Side-chain changes in a minibinder directed at a VapC family toxin

The target was a VapC family toxin of a type II toxin-antitoxin system from Gemmatimonadota, possibly a single domain of it: MLTSRLAATDLLVMDTHVWVWVSGEAGGTGQIRSDALPTIEDAARSRRLFVCAASVWEIALKAERGTVLVSGDLRSWERDQHQYPGVRILSIDSRLAIDSTQLPRWLRKRDGREHRDPNDRFIVATTRRLNGVLLTCDEEILEYARQGHLRAYDACP

The starting design was a minibinder of 66 residues: MSKERKELLELFEILWKYATPEDREKLMKKKIDYVVGGGEEPKPKQGFKNELKEVKESVKARGLLN

Co-folded model of the target and the binder:
Amino acid sequence: MLTSRLAATDLLVMDTHVWVWVSGEAGGTGQIRSDALPTIEDAARSRRLFVCAASVWEIALKAERGTVLVSGDLRSWERDQHQYPGVRILSIDSRLAIDSTQLPRWLRKRDGREHRDPNDRFIVATTRRLNGVLLTCDEEILEYARQGHLRAYDACP
Amino acid sequence: MSKERKELLELFEILWKYATPEDREKLMKKKIDYVVGGGEEPKPKQGFKNELKEVKESVKARGLLN
Repeated sequence: MLTSRLAATDLLVMDTHVWVWVSGEAGGTGQIRSDALPTIEDAARSRRLFVCAASVWEIALKAERGTVLVSGDLRSWERDQHQYPGVRILSIDSRLAIDSTQLPRWLRKRDGREHRDPNDRFIVATTRRLNGVLLTCDEEILEYARQGHLRAYDACP
Repeated sequence: MSKERKELLELFEILWKYATPEDREKLMKKKIDYVVGGGEEPKPKQGFKNELKEVKESVKARGLLN
């Protein structure tokens, strides 16, 4: 389901680009809705804010390529993400890996082909495991949520 | 999601409305331990069920549920 409201009880998962924007690790232009920021900050303070390890992989690759800047080296950066208030990084265990292959049929709105991006599938499976809300700007994921396959919040202005 | 998991999460939402700030913090911590399945909690499902029971009795004692 696509939701326009975030409850105080919701467990929030950030897609990679949302995490980059809220943490200030800018590699380009892009913004989330300013009205989402207080909710994200509250979730961080109450330890309800999550990211999938797939997003760590994506940020690490971008940092190695110079398209995102992280503070210090990657190991120090990863350690610092655990500091309160902040995010909780969720692992990709074997059950999540299987779940990511068993998602309801996911056809891309853009061209009708199967959506096979492993990181998107891990992030969606993580969100489903938590019964949480995925904060994202990705239209393919938002359409998947409209079809009822996860709960999502459109983070883009 | 199993029927039991759905029922526990629904009870959480009901009790959250009436819980004290202290009980809300405890409930949320136990809910997260339960749904994530990781961390140091040896029996996260039983821990969540126990906390739901304790808060339910507290809310009933305060006259906020039957």

The site on the target comprised Thr9, Leu11, Arg47, Arg48 and Asn131 in loops, Phe50, Arg88 and Leu90 in strands, and Arg95, Arg129 and Leu130 in helices. It thus offered nonpolar side chains alongside several arginines, and the binder addressed it with its first two helices. All structures and outcomes described here were computed, and none was measured. Each design made one change to the incumbent, meaning the best design up to that point, and was compared with it.

The first design changed Lys31 to Thr in the binder's second helix, and the predicted interaction with the target suffered badly. Lys31 had donated a hydrogen bond to the backbone of target Thr9 while lying against target Leu11. The variant could not be placed reliably on the target. Threonine is much shorter and less suited to a helix, and either property may have mattered.

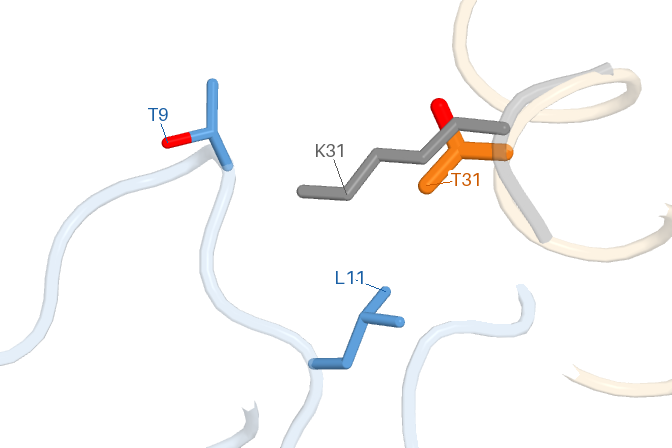
Lys31 to Thr, overlaid on the earlier design's pose near target Thr9 and Leu11, with the old side chain gray, the new one orange and target residues blue. The close-ups each come from a single predicted structure, whose polar contacts are dashed; the description keeps to bonds found in a majority of the models.

For Glu13 to Lys, in the first helix, the computed verdict on binding was much worse. The glutamate had rested against target Thr9 and formed a hydrogen bond with it, whereas the lysine variant had no dependable docking position. The change replaced a hydrogen-bond acceptor with a donor and brought positive charge toward an arginine-rich site, both plausible liabilities.

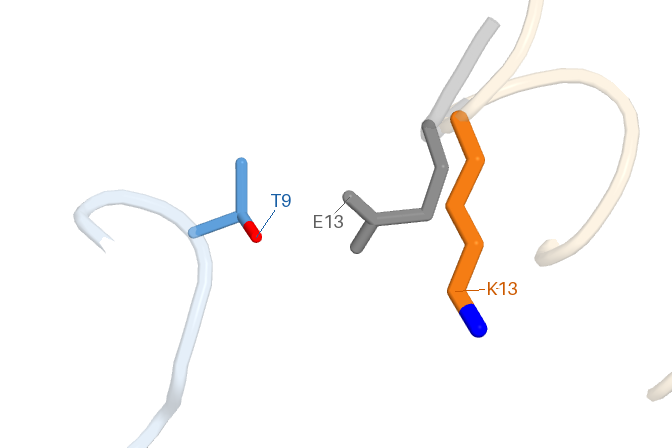
Glu13 to Lys, shown with target Thr9.

Once Phe12 was changed to Tyr, the binder was predicted to hold the target far more loosely. Phe12, also in the first helix, had leaned on target Thr9, and with tyrosine the arrangement of the complex became uncertain. Since the two residues differ only by a hydroxyl, the position may have lacked room or a partner for that polar group.

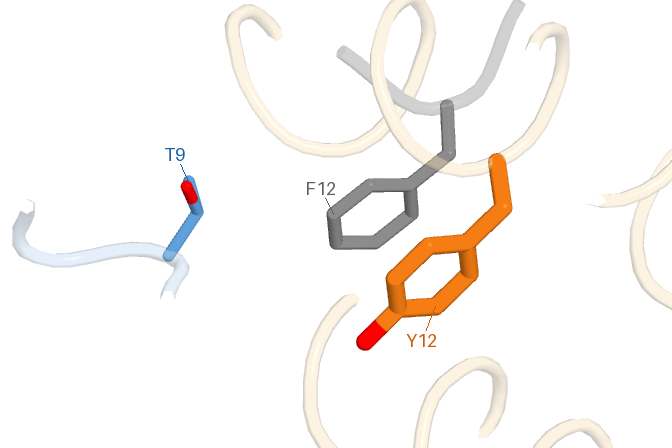
Phe12 to Tyr, shown with target Thr9.

With Ile32 to Gln, the modelled association seemed to deteriorate sharply. From the second helix, Ile32 had made nonpolar contact with target Leu11 and Phe50. No trustworthy pose emerged for the variant, probably because an amide was a poor partner for those hydrocarbon side chains.

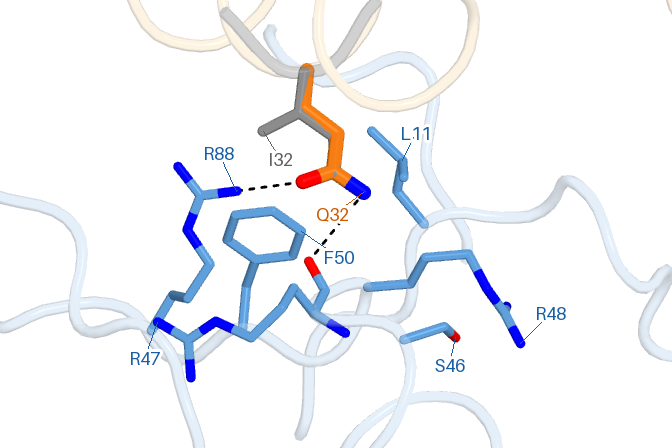
Ile32 to Gln, with target Leu11, Ser46, Arg47, Arg48, Phe50 and Arg88.

The predicted interaction between the target and the Met28 to Gln variant suffered heavily. Met28, a turn earlier on the same helix, had lain against target Thr9 and Arg48. Glutamine has a similar reach, yet it left the binder without a well-defined position, suggesting that the nonpolar character of methionine mattered.

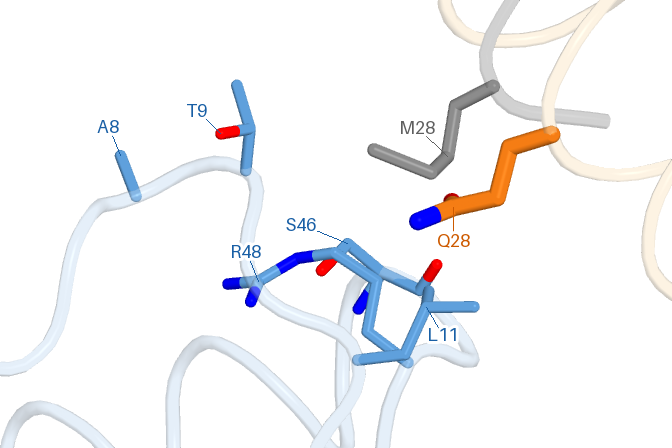
Met28 to Gln, with target Ala8, Thr9, Leu11, Ser46 and Arg48.

The computed verdict for Met28 to Leu was plainly worse, though the loss was smaller than with glutamine. Leucine preserved the nonpolar character, but its placement against target Thr9 and Arg48 could not be established. Its shorter, branched side chain may have been unable to follow the path of the flexible methionine.

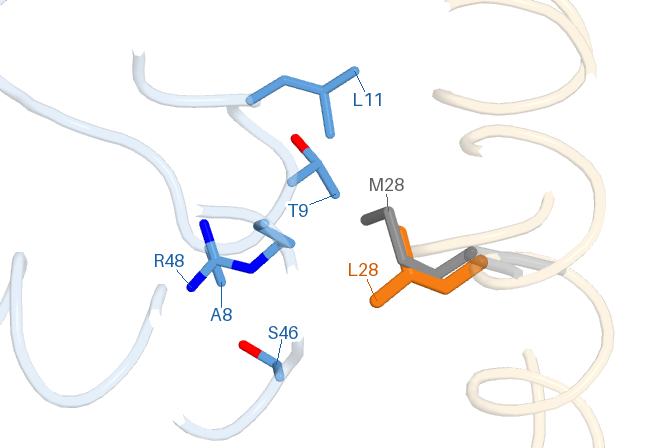
Met28 to Leu, overlaid on the earlier design's pose, with target Ala8, Thr9, Leu11, Ser46 and Arg48.

After the change of Met28 to Phe, the binder was expected to bind far more weakly. Again no reliable complex was obtained. A rigid ring was presumably too bulky for the space methionine had occupied beside target Thr9 and Arg48, so hydrophobicity alone appeared insufficient. The starting design was still the incumbent.

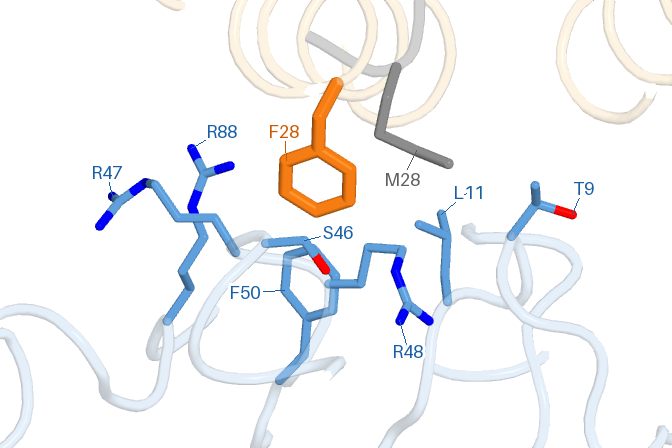
Met28 to Phe, with target Thr9, Leu11, Ser46, Arg47, Arg48, Phe50 and Arg88.

With Gly37 to Ser, at the end of the second helix, the predicted association seemed to improve, and this design became the incumbent. The glycine had made no consistent contact, and the serine only grazed target Arg95. Elsewhere, binder Arg5, which had begun with a hydrogen bond to the backbone of target Arg129, gained one to that of Arg128. Serine may have steadied the helix end by being less flexible, since its own contact hardly explained the gain.

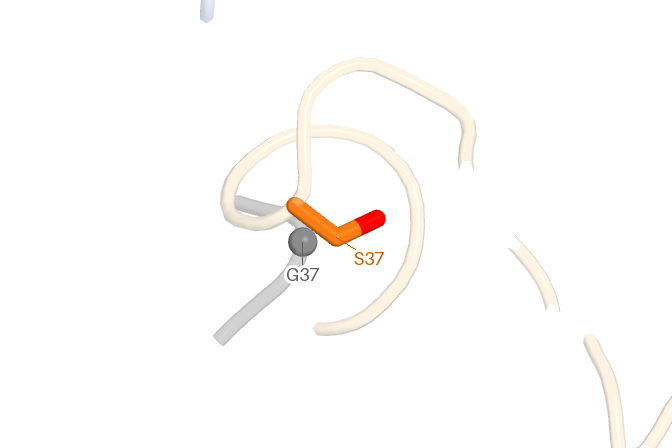
Gly37 to Ser, with no target residue near enough to be drawn.

The modelled interaction of the Ile32 to Leu variant with the target suffered severely. The isoleucine's fit against target Leu11 and Phe50 gave way to an uncertain pose, although leucine is equally large and similarly nonpolar. Taken with the glutamine result, this suggested that the surface required the shape of isoleucine as well as its hydrophobicity.

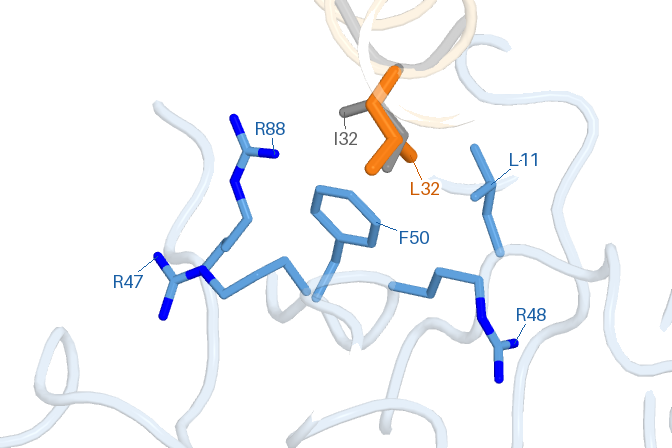
Ile32 to Leu, overlaid on the earlier design's pose, with target Leu11, Arg47, Arg48, Phe50 and Arg88.

For Glu13 to Pro, the predicted verdict on binding was far worse. The incumbent's glutamate was hydrogen-bonded to target Thr9, and the proline variant could not be docked with any certainty. Like lysine, proline lacked the carboxylate, and it may also have distorted the first helix by removing a backbone hydrogen-bond donor.

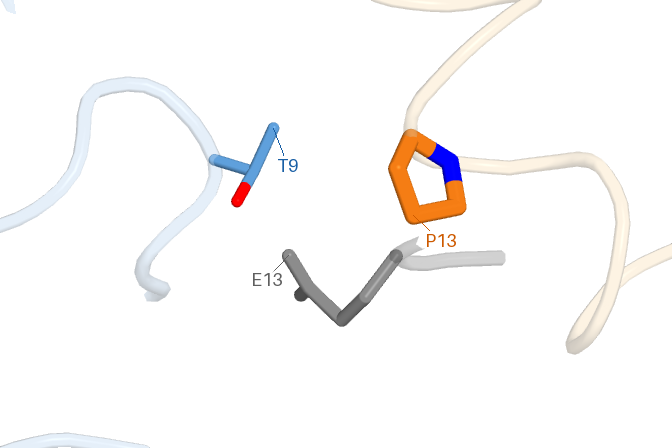
Glu13 to Pro, shown with target Thr9.

Once binder Leu9 was changed to Glu, tighter binding was predicted, and the change was carried forward alongside Ser37. The leucine, in the first helix, had merely rested on target Asn131, whereas the glutamate formed a hydrogen bond with it. Matching a polar amide with a polar partner apparently outweighed two losses, the bond from binder Arg5 to the target Arg128 backbone and the contact of binder Lys31 with target Leu11.

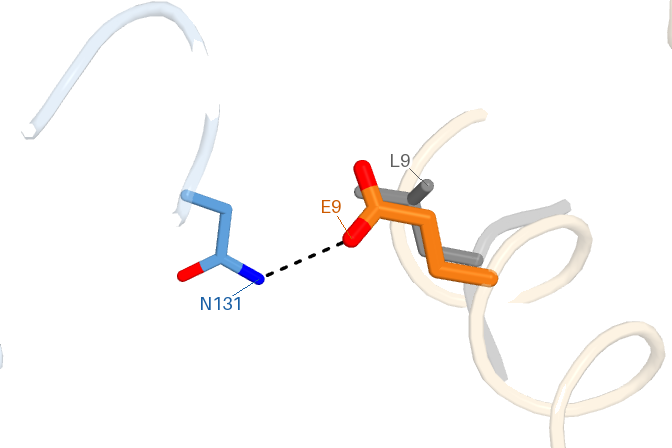
Binder Leu9 to Glu, shown with target Asn131.

With the new Glu9 changed to Arg, the computed association seemed to deteriorate greatly. The hydrogen bond to target Asn131 disappeared, and the arginine only brushed that residue. Polarity alone was therefore not enough. The position appeared to favor an acceptor, and a positive charge may have been unwelcome near the target's arginines.

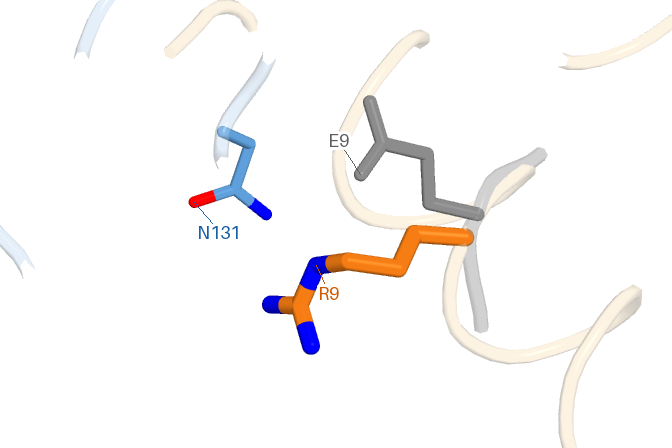
Binder Glu9 to Arg, shown with target Asn131.

The predicted interaction between the target and the Met28 to Asp variant suffered greatly. Although aspartate could in principle pair with target Arg48, no credible pose replaced the methionine's contacts with that residue and Thr9. Short and charged, it lacked the long, flexible, nonpolar chain that all four replacements suggested this position needed.

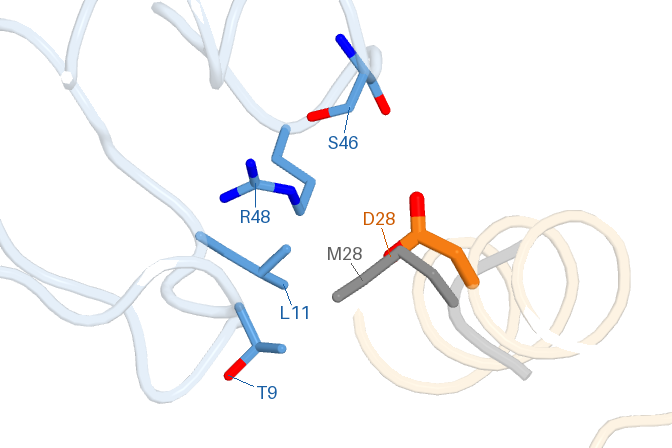
Met28 to Asp, with target Thr9, Leu11, Ser46 and Arg48.

For Val36 to Ile, in the second helix, the computed verdict on binding was essentially steady, and the incumbent was retained. Both side chains sat against target Leu90. The additional carbon seemed to be accommodated without offering any advantage.

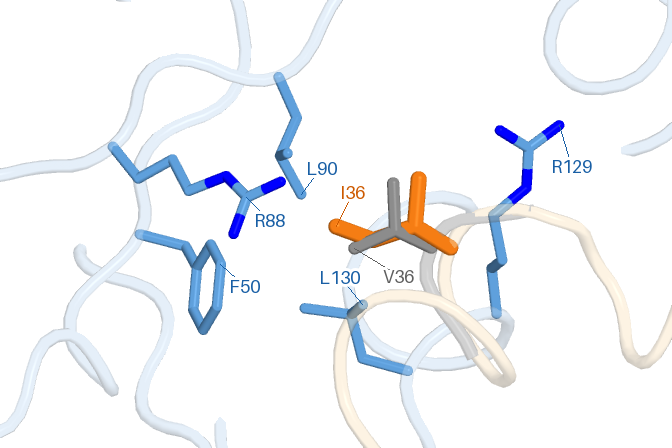
Val36 to Ile, with target Phe50, Arg88, Leu90, Arg129 and Leu130.

Once the neighboring Val35 was changed to Ala, the binder was predicted to grip the target more tightly, and this design became the incumbent. Alanine kept the contact that valine had made with target Leu130, so the contacts alone did not explain the improvement. The smaller residue may have let the second helix settle more comfortably, and alanine is also the better helix former.

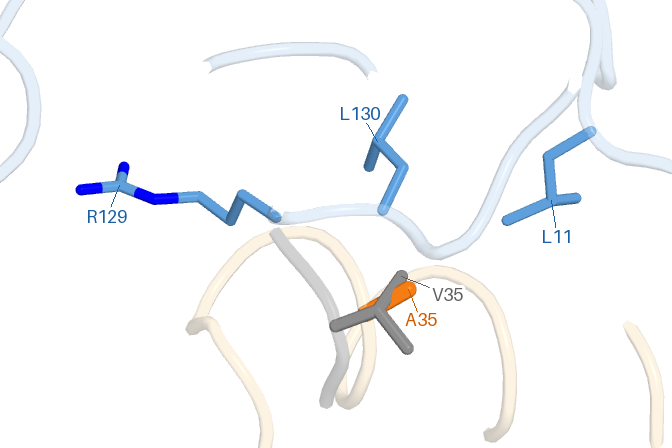
Val35 to Ala, with target Leu11, Arg129 and Leu130.

With Ala35 to Met, the modelled association seemed to deteriorate. Methionine still met target Leu130 and also reached Leu11, but binder Arg5 lost a hydrogen bond that it made in the incumbent to the backbone of target Leu130. The added bulk may have nudged the binder out of position, in keeping with alanine having outperformed valine.

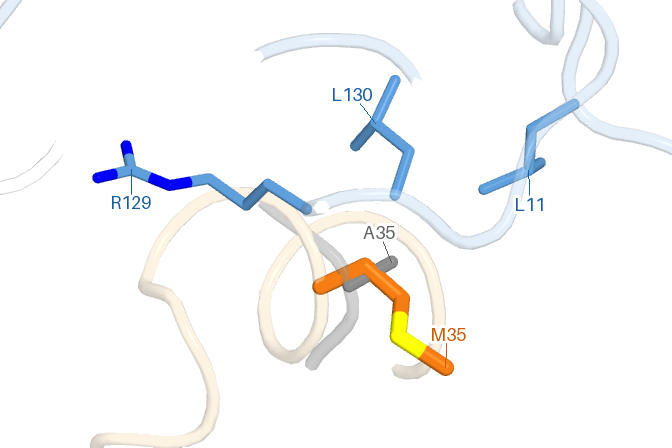
Ala35 to Met, with target Leu11, Arg129 and Leu130.

The interaction between the target and the Trp16 to Leu variant was predicted to suffer greatly. Leucine still touched target Thr9, as tryptophan had, but its first-helix neighbors Phe12 and Glu13 no longer nestled against that residue, and binder Arg5 lost its bond to the target Leu130 backbone. Binder Lys31 regained its original hydrogen bond to the target Thr9 backbone, which did not compensate. The large indole ring probably helped to hold the surrounding contacts in register.

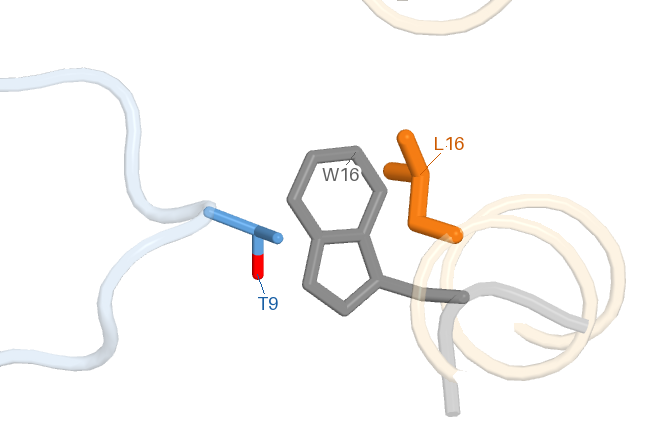
Trp16 to Leu, shown with target Thr9.

For Glu57 to Ala, the predicted verdict on binding was about unchanged, and the change was not kept. The position lay in the binder's third helix, where neither residue made lasting contact with the target, which probably explained the indifference.

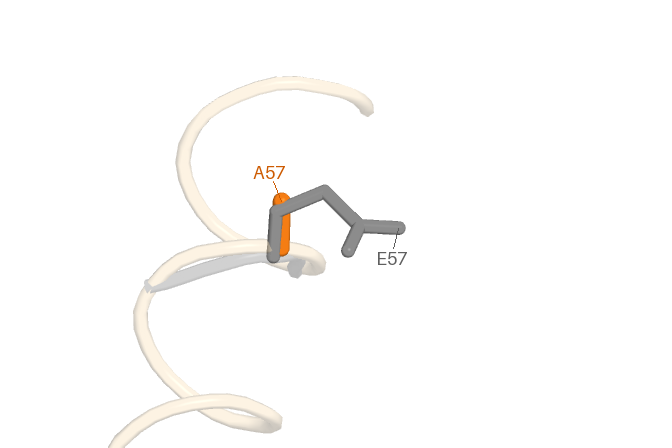
Glu57 to Ala, with no target residue within drawing range.

Once Gly38 was changed to Arg, in the loop after the second helix, the binder was expected to bind far more loosely. The glycine had only skimmed target Arg129. The arginine lay against it and formed a salt bridge with target Asp99, while binder Glu41 gained another with target Arg95. However, binder Met28 lost contact with target Arg48, and binder Val36 with target Leu90. The new peripheral ion pairs seemed to have come at the cost of the second helix's seating.

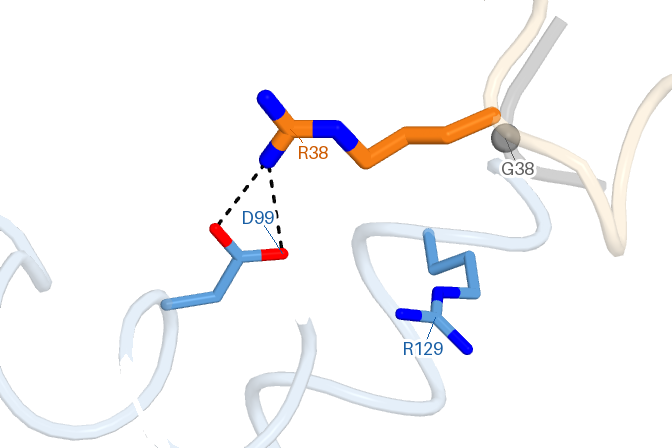
Gly38 to Arg, with target Asp99 and Arg129.

The best design overall therefore combined Gly37 to Ser, Leu9 to Glu and Val35 to Ala. It was predicted to bind far better than the starting design, and its interface was modelled with confidence.

Its sequence was: MSKERKELEELFEILWKYATPEDREKLMKKKIDYAVSGGEEPKPKQGFKNELKEVKESVKARGLLN

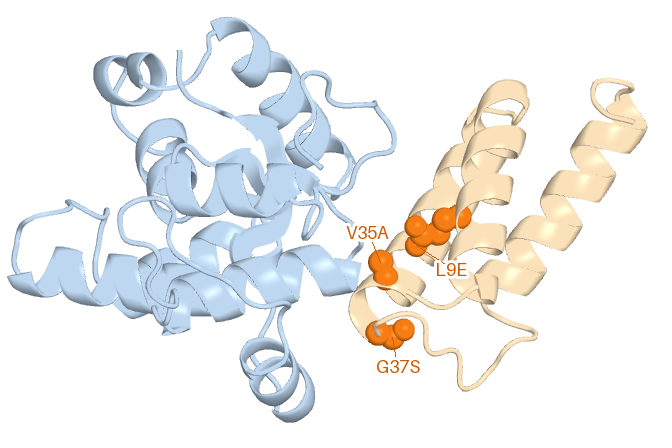
The whole final complex, with the target pale blue, the binder pale orange and the side chains that differed from the start as orange spheres.

The predictions favored a binder that surrounded target Thr9 with aromatic residues at Phe12 and Trp16, a hydrogen-bonding carboxylate at Glu13 and a flexible nonpolar chain at Met28, which also met target Arg48. On the second helix they favored isoleucine at position 32 against target Leu11 and Phe50, a small alanine at 35 against Leu130, and valine or isoleucine at 36 against Leu90. Serine was preferred to glycine at 37. Lysine was preferred to threonine at 31, although Lys31 made no steady contact in the final model.

Around this core, the predictions favored an acceptor at binder position 9 for target Asn131. In the final model, binder Met1 also touched Asn131, binder Arg5 bonded to the backbone of target Arg129 and Leu130, and binder Glu40 formed a salt bridge with target Arg95, though these three binder positions were never varied. The predictions argued against positive charge at binder positions 9, 13 and 38, proline at 13, bulk at 35, a smaller residue at 16, and even conservative replacements at 12, 28 and 32. Added contacts were not favored when established ones were displaced from the core.